Q: The target is an EthD domain-containing protein from Actinomycetes: MSYKIVAFLAKREGLSMEDFVDYYENRHVPLVLGLPETPNSYVRNYIEPSGDDIEFDVISELRFDDEGAYKRWIAAMFAPNSGIPEDEDQFLDRRRTRSHVVRECPISSVQ

The starting minibinder is: QPGYYKAKDLTKKEVKKLIKDVKELKEKLAKKLGREVKTKQTFKGDSYYLYLYDDKGEGLAFLRVTKDGDKYFVELYSSFNLNQ

All structures and binding effects here are predicted, not measured.

The first candidate makes K44M, Y49V, F62M and E75T. Binder Lys44 grazes target Glu86 and Gln90, Tyr49 contacts Pro85, Glu86 and Asp89, Phe62 rests on Phe78 and Pro85, and Glu75 salt-bridges Arg94. Is it an improvement or a regression?

A: A predicted regression, so the start remains the reference. Both methionines pack against the target, but Val49 loses steady contact and Thr75 only brushes target Arg94. Shortening those two side chains may outweigh the new packing.

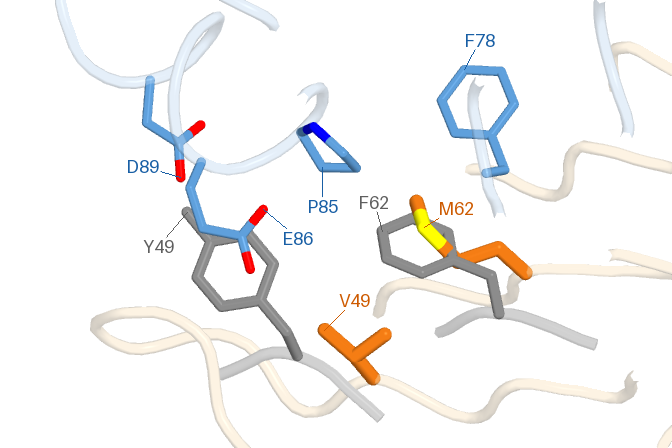
F62M and Y49V near target Phe78, Pro85, Glu86 and Asp89, with old side chains gray, new ones orange and target residues blue. In every panel, a dashed line is a polar contact in that particular model; only those that persist from model to model count as bonds in the text.

Q: F62P replaces the ring lying on target Phe78 and Pro85. Is it predicted to bind more strongly?

A: No, far more weakly, with no reliable pose. Proline probably disrupts the strand's backbone hydrogen bonding while also removing the ring.

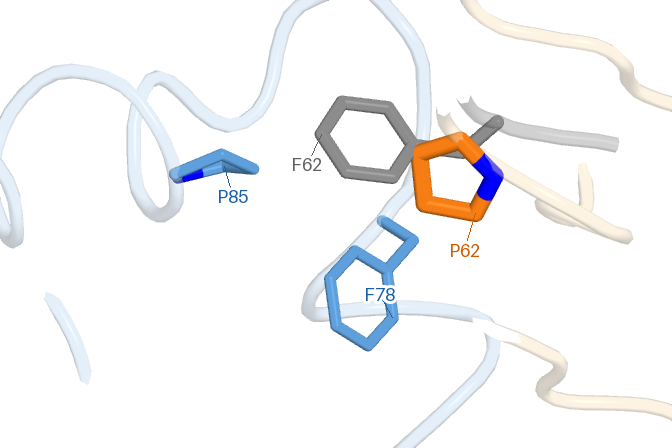
F62P beside target Phe78 and Pro85.

Q: E75W replaces the salt-bridge partner of target Arg94. Does predicted binding drop?

A: Yes, sharply. Trp75 reaches target Phe78, but the bridge disappears, as do hydrogen bonds from binder Tyr4 and Arg64. Negative charge seems more valuable here than extra packing.

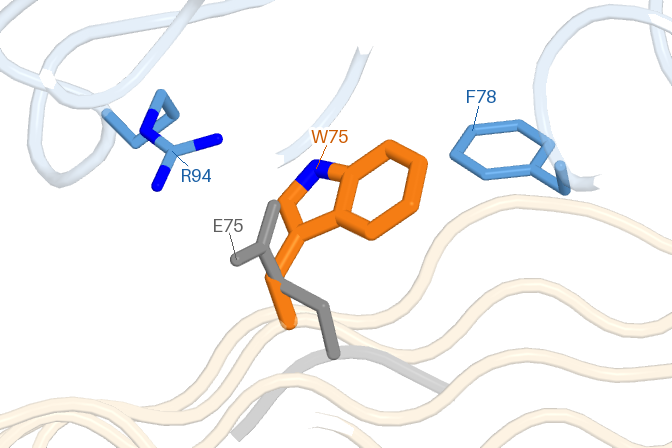
E75W with target Phe78 and Arg94.

Q: Consider K8L, T42I, F62R and R64K. Binder Lys8 has no steady contact, Thr42 skims target Glu86, Phe62 covers Phe78 and Pro85, and Arg64 engages Pro85, Glu88, Asp89 and Arg94. Should this combination be avoided?

A: Yes, predicted binding plummets and the pose becomes uncertain. Arg62 puts charge against a nonpolar patch, and lysine offers fewer hydrogen bonds than Arg64. Either could contribute.

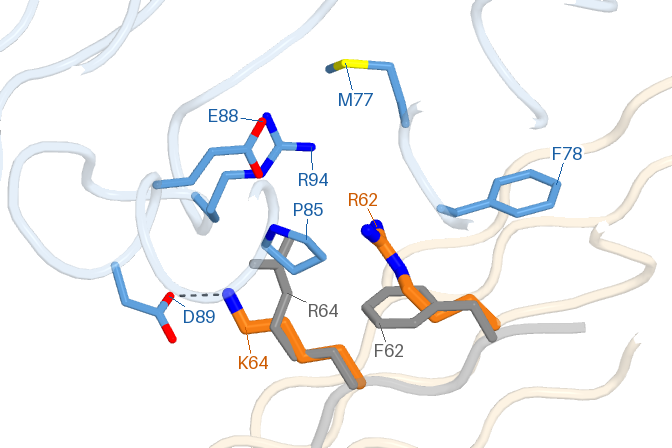
R64K and F62R near target Phe78, Pro85, Glu88, Asp89 and Arg94.

Q: F62W enlarges the ring against target Phe78 and Pro85. Does it help, hurt or make no difference?

A: It hurts predicted binding badly, leaving no dependable pose. Tryptophan may be too bulky, suggesting that fit matters as well as aromatic character.

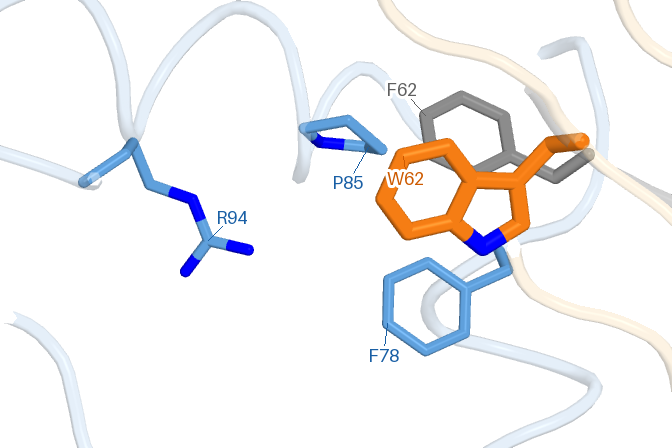
F62W with target Phe78, Pro85 and Arg94.

Q: Take K44H, Y53P, R64M and D68N. Binder Lys44 grazes target Glu86, Tyr53 lies on Pro80, Arg64 bridges Glu88 and Asp89, and Asp68 bridges Arg95. Improvement or regression?

A: A large predicted regression, with no convincing pose. Losing those charges and placing proline in a strand are both plausible causes.

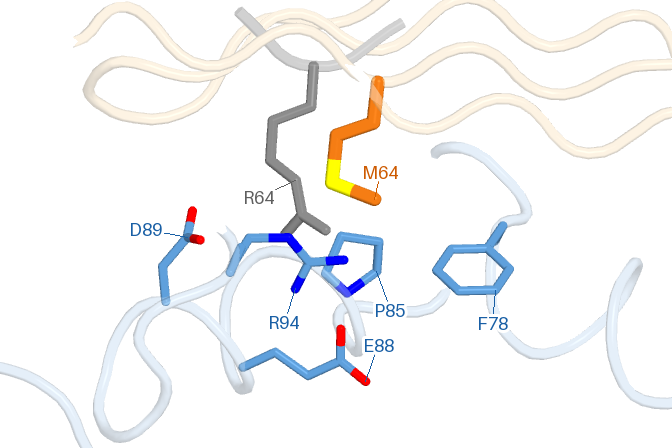
R64M near target Pro85, Glu88, Asp89 and Arg94.

Q: K44R alters a residue just touching target Glu86 and Gln90. Is stronger binding expected?

A: No, it appears comparable, and the reference stays. Arg44 packs against target Glu86, while binder Ser47 loses its hydrogen bond to Asp89. Small gains and losses may cancel.

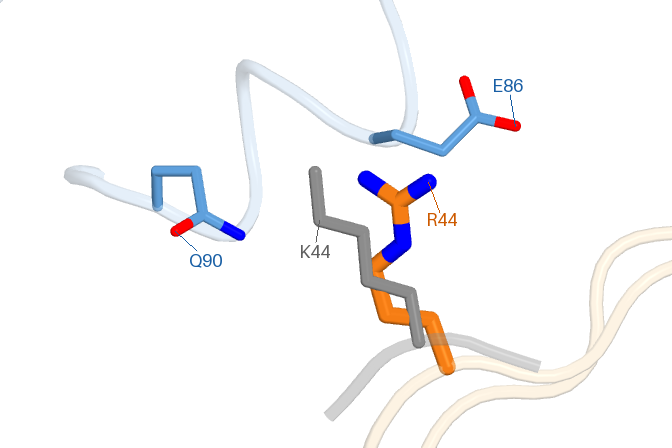
K44R beside target Glu86 and Gln90.

Q: Judge K6M, Y51K, Y53L and D68E. Binder Lys6 hydrogen-bonds to target Thr97's backbone, Tyr51 spans Phe78 to Pro80 and bonds to Glu86, Tyr53 touches Pro80, and Asp68 pairs with Arg95. Does predicted binding drop?

A: Yes, steeply, and the placement is unreliable. Removing both tyrosines may strip away the flat surface that cradles target Pro80, though no change is isolated.

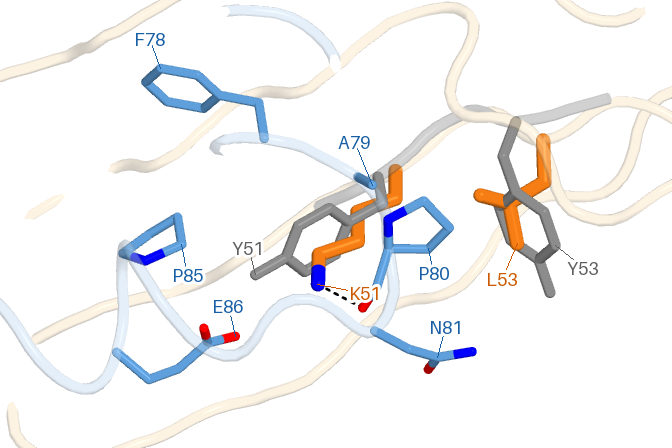
Y51K and Y53L around target Phe78, Ala79, Pro80 and Glu86.

Q: What about K40N, K44D, Y53F and E75A? Binder Lys40 hydrogen-bonds to target Pro80 and Asn81, Lys44 skims Glu86, Tyr53 meets Pro80, and Glu75 bridges Arg94. Are they best avoided?

A: Together, yes: modelled binding falls heavily, without a trustworthy pose. Ala75 cannot form the bridge, Asn40 may be too short, and Asp44 could repel target Glu86.

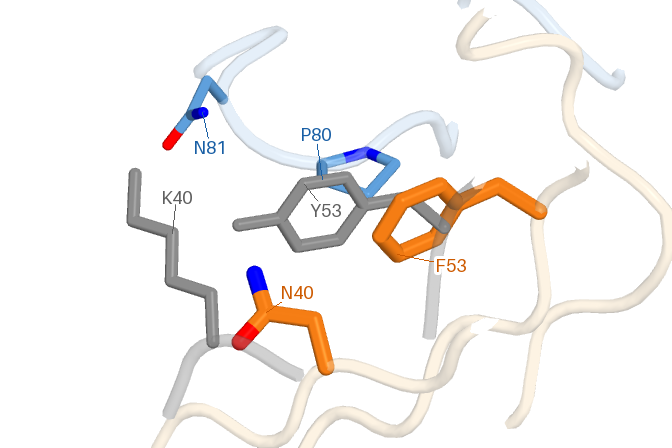
K40N and Y53F by target Pro80 and Asn81.

Q: Rate S47P, Y49N, Y51R and E75Y. Binder Ser47 and Tyr49 hydrogen-bond to target Asp89, Tyr51 covers Phe78 to Pro80, and Glu75 pairs with Arg94.

A: They hurt predicted binding severely, and no clear pose emerges. One strand gains a proline and loses both contacting rings, probably weakening its structure and its packing.

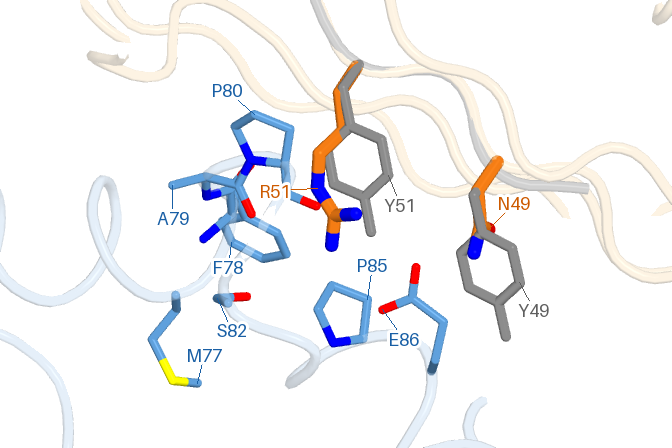
Y51R and Y49N, overlaid on the reference pose, near target Phe78, Pro80, Pro85 and Glu86.

Q: Y77W changes a ring resting on target Ile74 and Phe78. Is that an improvement or a regression?

A: A predicted improvement, and it becomes the reference. Trp77 keeps both contacts and adds target Ala75. Its broader ring likely covers more of this hydrophobic helix face.

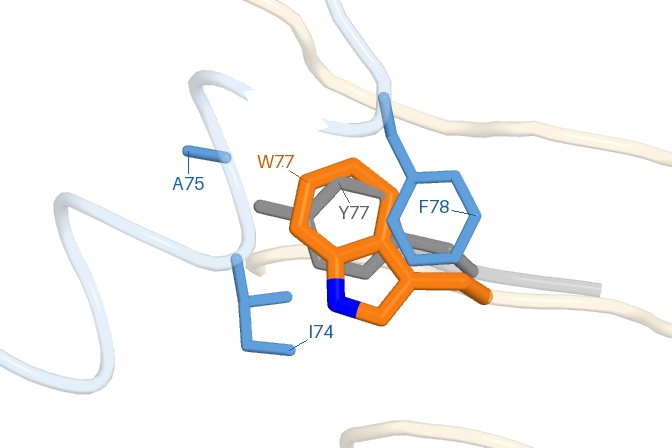
Y77W against target Ile74, Ala75 and Phe78.

Q: Now K6I, S47K, Y53I and F73S. Binder Lys6 bonds to target Thr97, Ser47 bonds to Asp89, Tyr53 touches Pro80, and Phe73 lies along Arg94 and Arg95. Is binding predicted to strengthen?

A: No, it appears much weaker, with the pose in doubt. Serine cannot cover the arginines' hydrocarbon stems as phenylalanine does, which may be part of the cost.

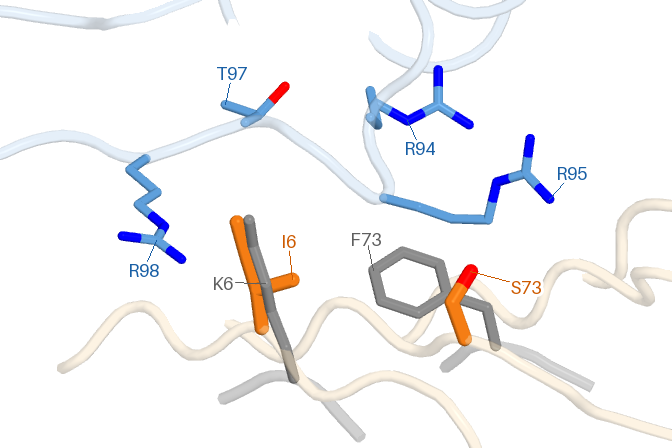
K6I and F73S near target Arg94, Arg95, Thr97 and Arg98.

Q: Judge A7R, T42K, K44L and G59A. Binder Ala7 and Gly59 lack steady contacts, while Thr42 and Lys44 graze target Glu86. Does predicted binding drop?

A: No, it climbs, and this becomes the reference. Lys42 salt-bridges target Glu86, Leu44 packs against it, and Ala59, in a loop, meets target Ala75 and Phe78. Arg7 finds no steady partner. The added charge pairing and packing seem to outweigh lost bonds to target Asp89, but no single change can be credited.

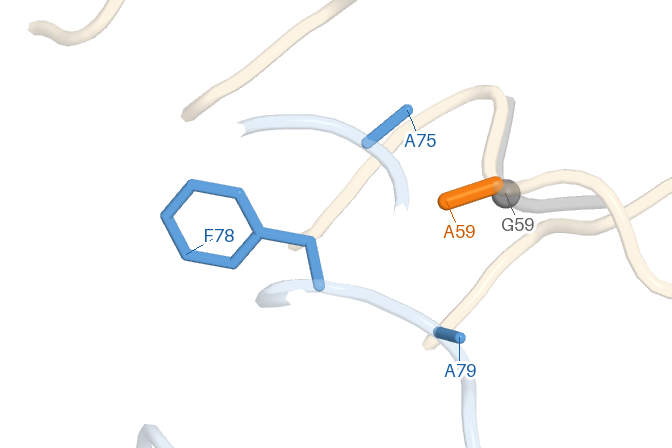
G59A beside target Ala75, Phe78 and Ala79.

Q: Consider K42E, Y51E, F73W and E75L. Binder Lys42 and Tyr51 both bond to target Glu86, Phe73 lines Arg94 and Arg95, and Glu75 bridges Arg94. Should these be avoided?

A: As a set, yes: predicted binding collapses, with no credible pose. Two new acids near target Glu86 probably repel it, and leucine cannot keep the Arg94 bridge.

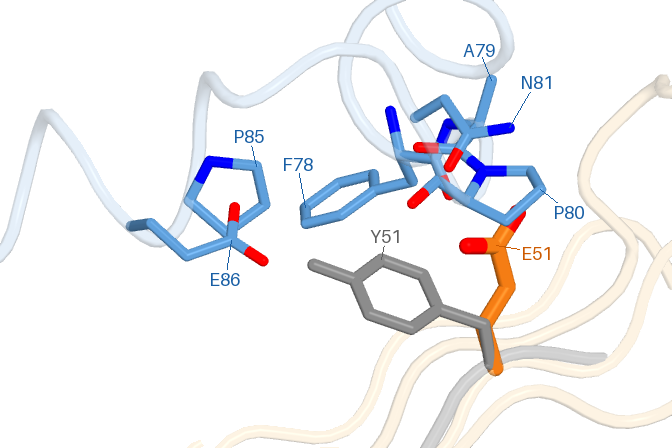
Y51E, overlaid on the reference pose, near target Phe78, Pro80, Pro85 and Glu86.

Q: Rate K42T, L44K, A59N and W77F. Binder Lys42 and Leu44 contact target Glu86, Ala59 touches Ala75 and Phe78, and Trp77 covers both plus Ile74.

A: They hurt predicted binding greatly. Lys44 and Asn59 keep their positions' contacts, but Thr42 gives up the salt bridge and Phe77 misses target Ala75. Those losses, plus a polar residue against a hydrophobic patch, may explain it.

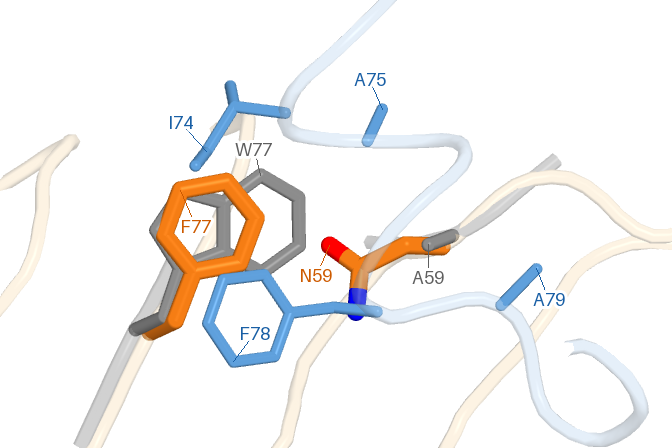
W77F and A59N by target Ile74, Ala75, Phe78 and Ala79.

Q: V15A trims a binder helix residue with no steady target contact. Improvement or regression?

A: Neither; it is predicted to perform on par, and the reference stays. Ala15 is also away from the target, and contacts near the binder's N-terminus shift without apparent net effect.

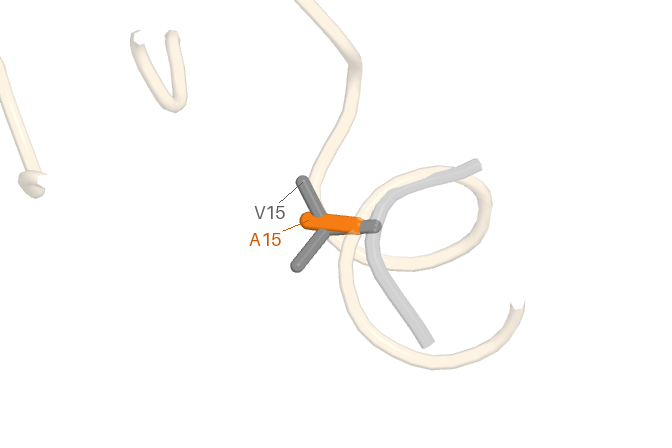
V15A, with no target residue close enough to show.

Q: Which design is best overall?

A: The one carrying Y77W, A7R, T42K, K44L and G59A, predicted to bind far better than the start: QPGYYKRKDLTKKEVKKLIKDVKELKEKLAKKLGREVKTKQKFLGDSYYLYLYDDKGEALAFLRVTKDGDKYFVELWSSFNLNQ

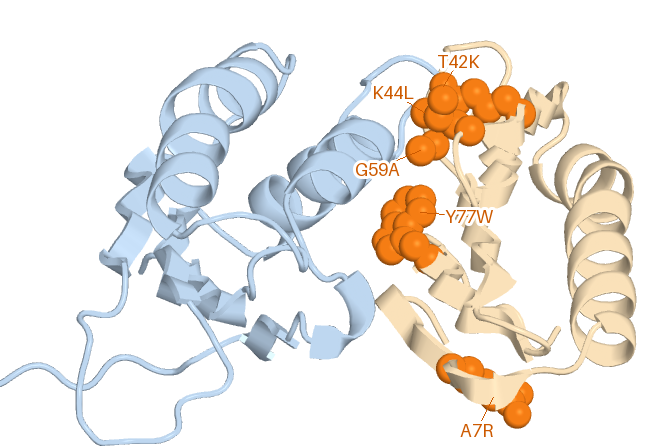
The final complex, with target pale blue, binder pale orange and changed side chains as orange spheres.

Q: What does this target want from a binder?

A: The predictions favor a sheet that presents nonpolar side chains to target Ile74, Ala75, Phe78, Pro80 and Pro85, flanked by complementary charges. Single changes support binder Trp77, Phe62 and Glu75, the last pairing with target Arg94.

Contacts and grouped changes also suggest keeping binder tyrosines at 49, 51 and 53, Phe73 and a small nonpolar residue at 59. They favor Lys40 reaching target Pro80 and Asn81, Lys42 opposite Glu86, Arg64 opposite Glu88, and Asp68 opposite Arg95.

They argue against strand prolines, extra bulk at binder position 62, losing the charge at 75, and acids near target Glu86.